# Mutating a nanobody against a GYD domain protein

The target is a GYD domain-containing protein from Chloroflexota.

Target sequence: MPKYVTLFNFTSQGITEVKTSPGRMKAAKEGIEALGGTMTEFLVTMGRYDGVVSYELPDDETAAMFLLKTGALGFVSTETMRAFDVDEFEGITDKI

Starting nanobody, numbered sequentially along the chain: QVQLVESGGGLVQAGGSLRLSCAASGRISSIDGMGWFRQAPGKEREFVAAINWINDRPYYADSVKGRFTISRDNAKNTVYLQMNSLKPEDTAVYYCAALDFYEDSDGNPVMEPYWGQGTQVTVSS

Structure prediction before any mutation:
Amino acid sequence: MPKYVTLFNFTSQGITEVKTSPGRMKAAKEGIEALGGTMTEFLVTMGRYDGVVSYELPDDETAAMFLLKTGALGFVSTETMRAFDVDEFEGITDKI
Amino acid sequence: QVQLVESGGGLVQAGGSLRLSCAASGRISSIDGMGWFRQAPGKEREFVAAINWINDRPYYADSVKGRFTISRDNAKNTVYLQMNSLKPEDTAVYYCAALDFYEDSDGNPVMEPYWGQGTQVTVSS
């Protein structure tokens, strides 16, 4: 199943309503599950980004739709990367 | 609010088949996808199958690929799970889930997952 890493920052609305963000994190986790995926890690961070989310979704189209719909909620802006774990990456390098 | 009602569970012999149904009612026009999960006693809930609401594309856990088929009936707002070649390890409570995007009473957009009550599937050896 495809893996993704998303870096996010709170928008002005997101930081104004930051006290409700734990509930939105739970909803995001359960939403990913309802789409056939899994959230492997969710961390709130300090620095350039406000958080990082590692997750799996069944394909790129589902991931794109989820990211667009969650972005349209207006609480975060995101950068998303397709990711590979060490075993998957070994499989890629074996074919070079 | 969305309500999900599962049906079609029961007792079946190993190698047999069952067809689960999940009917959605209430505010259903904003549902973006539906899936099936299962939970065996003493285990965590695990993904079984989901269907992409855009193109009706199915997704399956590796443990059920080739044996289970998910489908959707748009006219009835119902999702089905056809379970073939059932094994004792398929014994679990099967839950339907849906993902809803809507506006709350203040007009703010919300993302909310919904779960059905579950239906028991028991596969005897």

All structures and outcomes here are model predictions, untested by experiment.

## 1. A50R + Y59F

Both positions lie in the binder's CDR2. Ala50 grazes the target's Ala34, Leu35 and Gly36, while Tyr59 rests against Pro58 and hydrogen-bonds to Asp59. With both mutations, the complex is predicted to form less readily, and the starting design remains the current lead.

The variant has no reliable docked pose. Arginine may be too long for the space beside Leu35, and phenylalanine lacks tyrosine's hydrogen-bonding hydroxyl, but the pair does not separate these explanations.

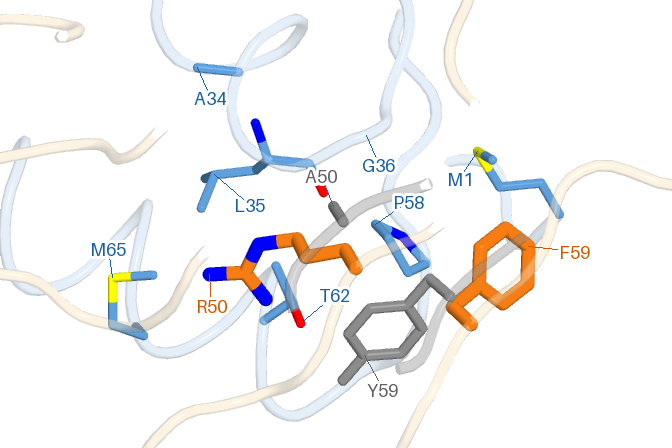
Y59F and A50R near the target's Leu35, Gly36 and Pro58, with old side chains in gray, new ones in orange and target residues in blue. Each close-up shows one of several predicted models, with close polar atoms joined by dashes; some don't hold up in repeat predictions, and the text doesn't count them.

## 2. Y59W + P109E

Tyr59, the partner of the target's Pro58 and Asp59, changes together with CDR3's Pro109, which lies against the target's Leu73. In predicted binding, the advantage goes to the current lead.

No convincing complex emerges. The larger tryptophan ring may not fit, or glutamate may put an unwelcome charge beside a leucine.

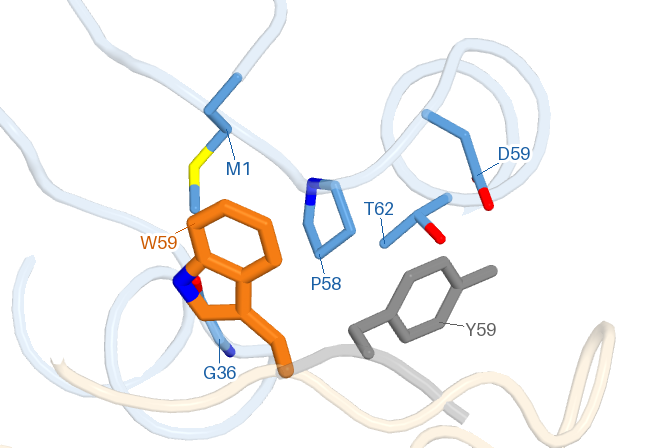
Y59W beside the target's Met1, Gly36, Pro58 and Asp59.

## 3. E103Y + N108R

Neither Glu103 nor Asn108, both in CDR3, touches the target consistently. With these mutations, predicted binding is better, and the variant becomes the current lead.

The new residues make no steady contacts either. Elsewhere, the binder's Met111 gains the target's Lys69 and loses Ala27, Leu99 loses Phe66, and Asp32 stops packing on Lys69 but keeps their salt bridge. These shifts do not explain the gain. The added positive charge might suit this acidic target, though neither mutation can be credited alone.

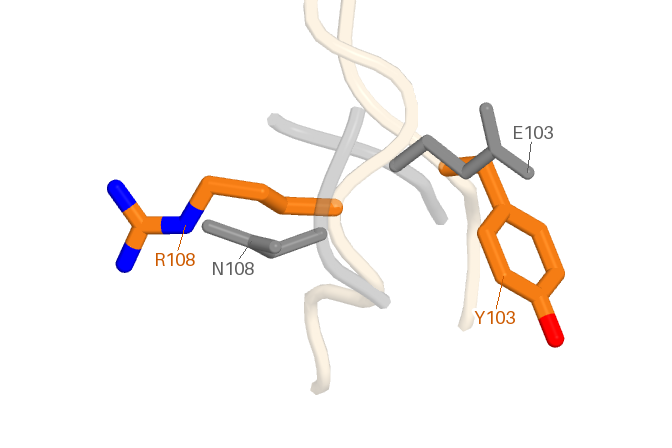
N108R and E103Y, with no target residue close enough to be drawn.

## 4. D32N + Y59I

Asp32, in CDR1, leans on the target's Met65 and forms a salt bridge with Lys69. Tyr59 now has Pro58 as its only steady partner. With this pair, the complex is predicted to form far less readily.

The variant cannot be placed with confidence. Asparagine gives up the charge while staying polar, and isoleucine replaces a flat ring with a shorter, branched group. Either could be responsible.

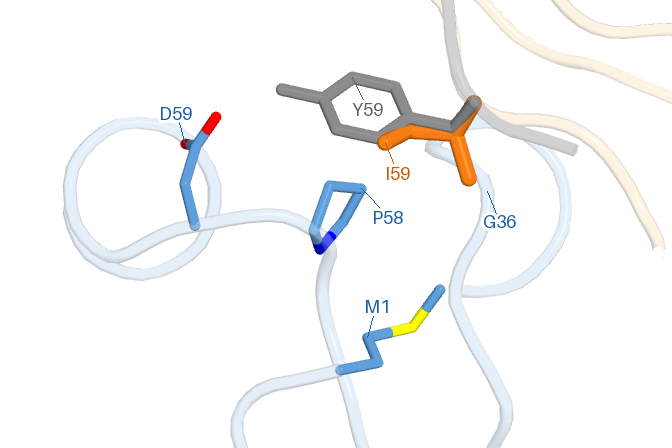
Y59I near the target's Met1, Gly36, Pro58 and Asp59.

## 5. D32N + F101L

Here the change at Asp32 accompanies one at CDR3's Phe101, so both affect residues touching the target's Lys69. Against this variant, the current lead has a large predicted advantage in binding.

Again there is no dependable pose. Leucine may cover the aliphatic stem of Lys69 less well than a ring does. D32N is shared with the previous variant, which makes it a suspect without isolating it.

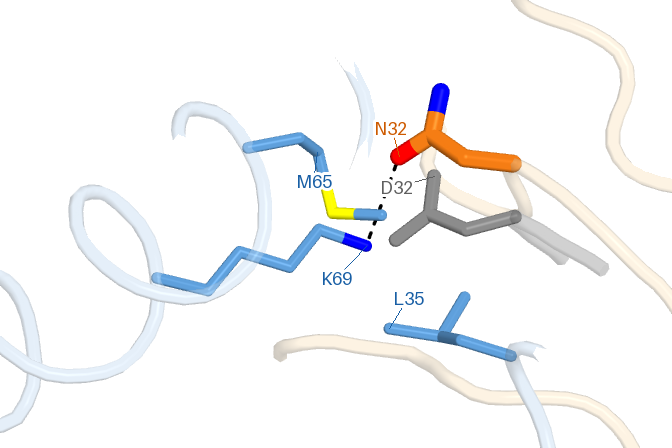
D32N with the target's Leu35, Met65 and Lys69.

## 6. G33A + P113V

CDR1's Gly33 just brushes the target's Ala34 and Leu35, and CDR3's Pro113 sits against Ala27. If both are replaced, binding is expected to be much poorer.

The model finds no settled arrangement. Even a methyl group may crowd position 33, while losing proline could alter the shape of CDR3.

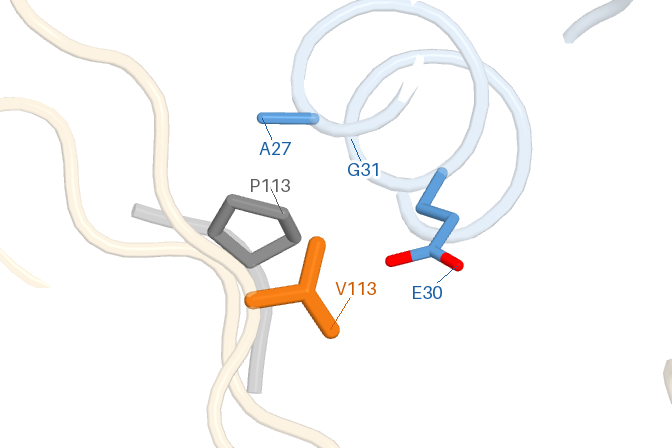
P113V beside the target's Ala27, Glu30 and Gly31.

## 7. G33D + R57H

Gly33, at the edge of the target's Ala34 and Leu35, changes along with CDR2's Arg57. That arginine initially paired with the target's Asp59 but has no steady contact in the current lead. The mutated binder is predicted to form its complex much less readily.

Its docking is uncertain. Aspartate brings bulk and charge next to nonpolar residues, and histidine lacks arginine's reach and dependable positive charge. Both variants that replace Gly33 fare badly, hinting that space there is tight.

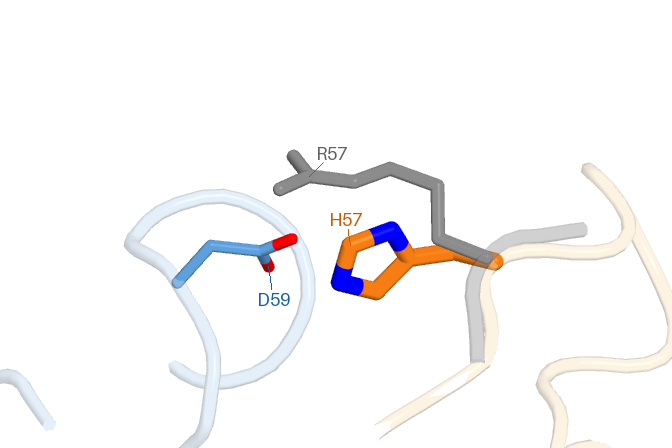
R57H and the target's Asp59.

## 8. P113Y

Pro113, which contacts the target's Ala27, now changes alone. Comparing predicted binding, the current lead comes out far ahead.

No trustworthy pose is found. This face of the target helix presents small residues such as Ala27 and Gly31, so the binder probably approaches too closely to accommodate a tyrosine.

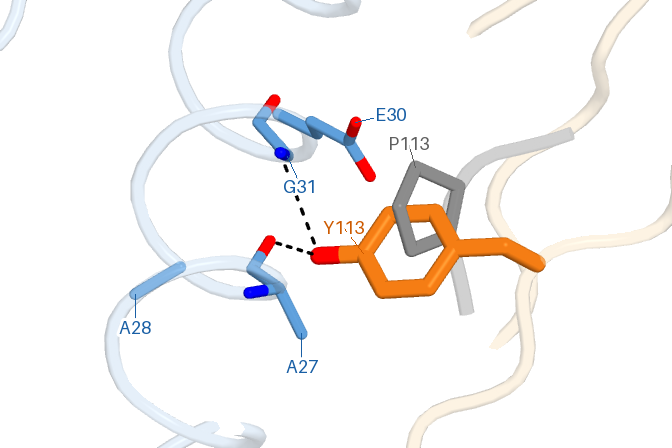
P113Y against the target's Ala27, Ala28, Glu30 and Gly31.

## 9. G35L + Y59K

The binder's Gly35, at the end of CDR1, has no steady target contact, whereas Tyr59 rests on the target's Pro58. With these mutations, predicted binding is far poorer.

The complex is left unresolved. Leucine could disturb the nanobody's own packing, and lysine offers proline no ring to lie against. Every Tyr59 substitution has lost, though always alongside another mutation.

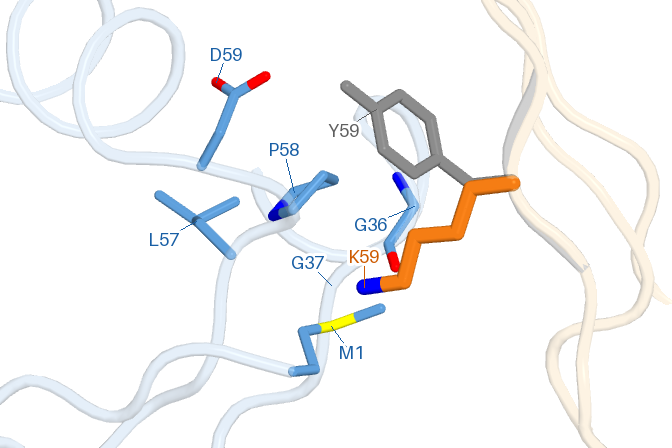
Y59K near the target's Met1, Gly36, Pro58 and Asp59.

## 10. N52V + P113V

CDR2's Asn52 only skims the target's Thr62, and Pro113 contacts Ala27. With valine at both positions, the complex is predicted to form more readily, making this the current lead.

Val52 packs against Thr62, and Val113 against Glu30 and Ala34. The binder's Ala50 gains Leu35, and Leu99 and Phe101 both gain Phe66. Meanwhile Ile54 loses Met65, Leu99 loses Gly31 and Pro109 loses Ala72. Compact nonpolar groups plausibly seat the binder better on the helices, though the credit cannot be divided. Since P113V is tolerated here, G33A becomes the likelier problem in variant 6.

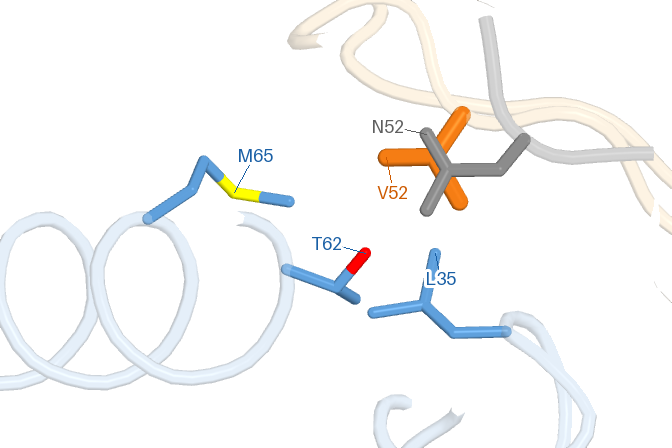
N52V with the target's Leu35, Thr62 and Met65.

## 11. N55L

Asn55, in CDR2, hydrogen-bonds to the target's Asp59 and Glu61. In predicted binding, the advantage lies heavily with the current lead.

The variant has no well-defined pose. Leucine is similar in size, but its side chain cannot donate hydrogen bonds, so it probably leaves two carboxylates facing a greasy surface.

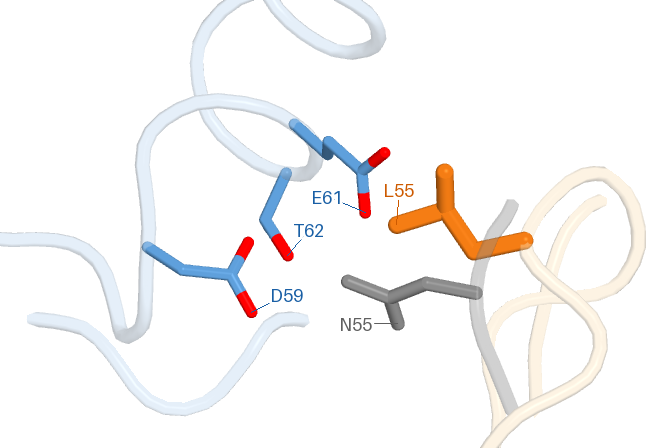
N55L beside the target's Asp59, Glu61 and Thr62.

## 12. D32W

Asp32 still touches the target's Met65 and pairs with Lys69. If it becomes tryptophan, binding is expected to be much poorer.

No credible docking results. The indole may be too large to fit against the helix, although this mutation also removes the salt bridge.

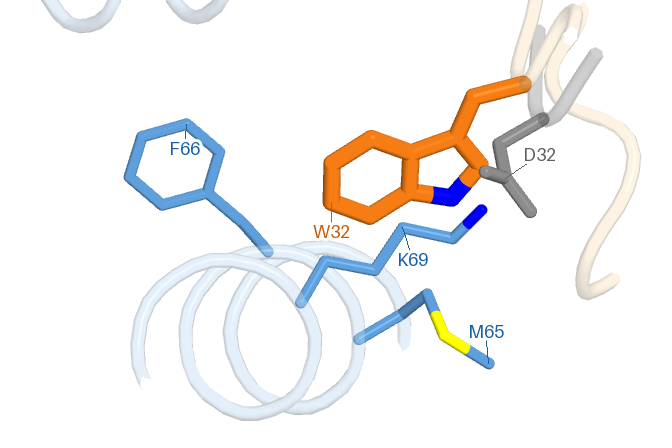
D32W near the target's Met65, Phe66 and Lys69.

## 13. D32A

The same aspartate, with its contacts to Met65 and Lys69, is cut back to alanine. The complex is predicted to form more readily, and the variant takes over as the current lead.

Ala32 keeps the Met65 contact, while the binder's Leu99 regains Gly31 and Met111 picks up Leu73. The salt bridge is thus dispensable, and tryptophan's problem was probably bulk. A methyl group may suit this spot because it packs without the cost of stripping water from a polar group. That would also fit the asparagine variants, though their accompanying mutations leave doubt.

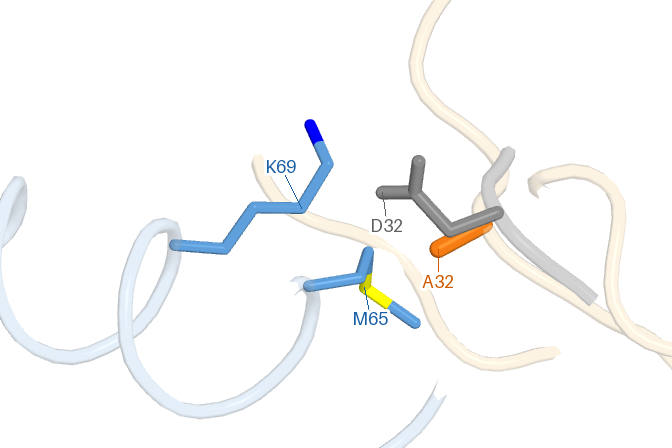
D32A with the target's Met65 and Lys69.

## 14. P109G

Pro109 in CDR3 lies against the target's Leu73. Predicted binding favors the variant, which becomes the current lead.

Gly109 itself only grazes Leu73 and Phe75. However, the binder's Phe101 trades Thr70 for Leu73, and Tyr103, carried since variant 3, now hydrogen-bonds to the backbone of Ala72. Glycine's flexibility probably lets the loop settle so that these other residues make better contact.

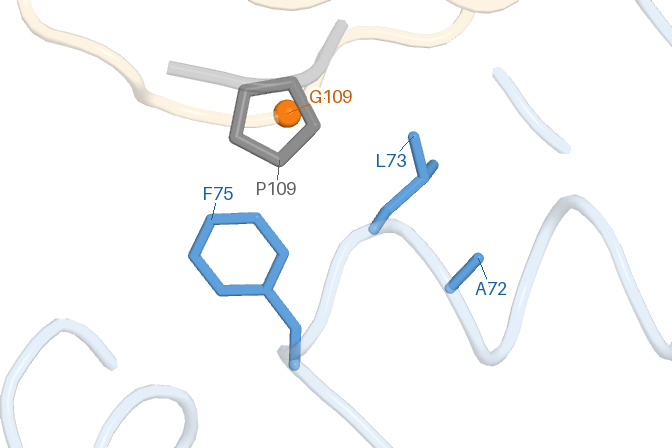
P109G near the target's Ala72, Leu73 and Phe75.

## 15. I54E

CDR2's Ile54 packs against the target's Glu61 and Met65. With glutamate here, predicted binding is much poorer.

Glu54 scarcely reaches Met65. Its neighbors suffer too: Val52 loses Thr62, and Asn55 loses its hydrogen bonds to both Asp59 and Glu61, although Tyr59 regains one to Asp59. Repulsion from those target carboxylates, together with lost nonpolar packing, probably displaces the loop.

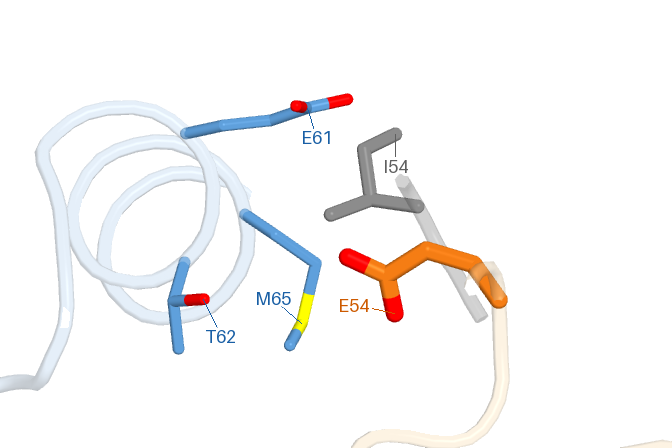
I54E beside the target's Glu61, Thr62 and Met65.

## 16. L99K

Leu99, in CDR3, nestles against the target's Gly31, Leu35 and Phe66. With lysine in its place, the complex is predicted to form far less readily.

The variant cannot be docked convincingly. Lysine would probably bury a charge in the hydrophobic patch between the two helices, a cost that the target's overall acidity does not offset.

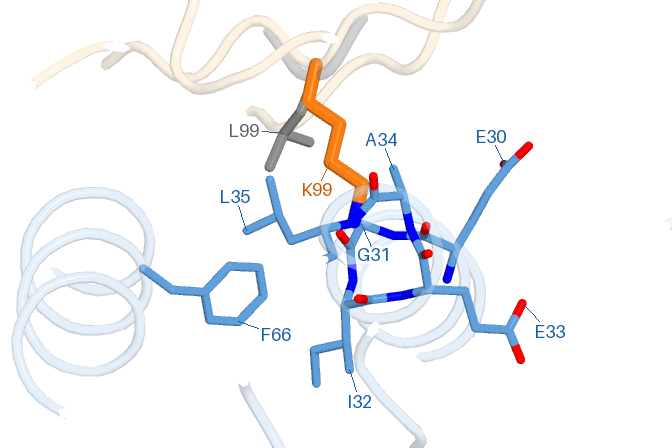
L99K among the target's Gly31, Ala34, Leu35 and Phe66.

## The final design and what this target wants

The best design is variant 14, carrying D32A + N52V + E103Y + N108R + P109G + P113V. It is predicted to bind far better than the starting nanobody, with a confidently modelled interface.

Final sequence: QVQLVESGGGLVQAGGSLRLSCAASGRISSIAGMGWFRQAPGKEREFVAAIVWINDRPYYADSVKGRFTISRDNAKNTVYLQMNSLKPEDTAVYYCAALDFYYDSDGRGVMEVYWGQGTQVTVSS

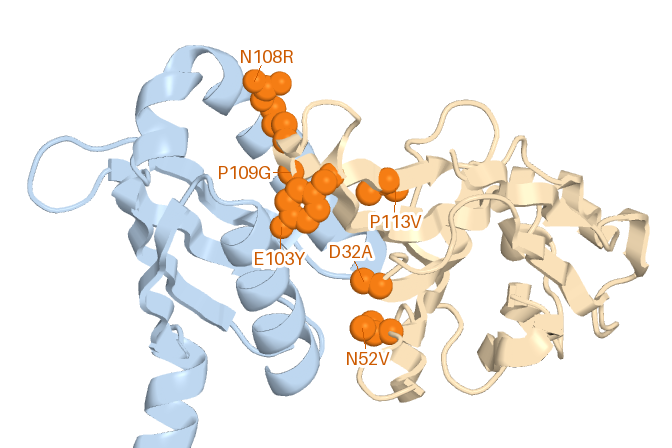
The final complex, with the target in pale blue, the binder in pale orange and side chains that differ from the start as orange spheres.

The predictions favor a nonpolar core laid across two target helices. The binder's Leu99 covers Gly31, Leu35 and Phe66, Phe101 covers Phe66, Lys69 and Leu73, and Met111 reaches Ala28, Phe66, Thr70 and Leu73. Framework residues Phe37 and Phe47 extend this surface over the target's Glu33, Ala34 and Gly36.

Around that core, compact nonpolar side chains are favored: Ala32 against the target's Met65 and Lys69, Ala50 against Leu35, Val52 against Thr62, Ile54 against Glu61 and Met65, and Val113 against Glu30 and Ala34. Glycine at 109 appears to help CDR3 settle.

At the rim, the favored design supplies matching polar partners. Asn55 hydrogen-bonds to the target's Asp59 and Glu61, Arg57 pairs with Asp59, Tyr103 bonds to the Ala72 backbone, and Arg108 pairs with Glu17 while resting on Phe75. Keeping Tyr59, which covers Met1, Gly36 and Pro58, seems prudent, as does keeping the binder's Gly33 and Gly35, although none of the three was changed alone.

The predictions argue against large aromatics at 32 or 113, a positive charge at 99, a negative charge at 54, and a hydrophobic replacement for Asn55.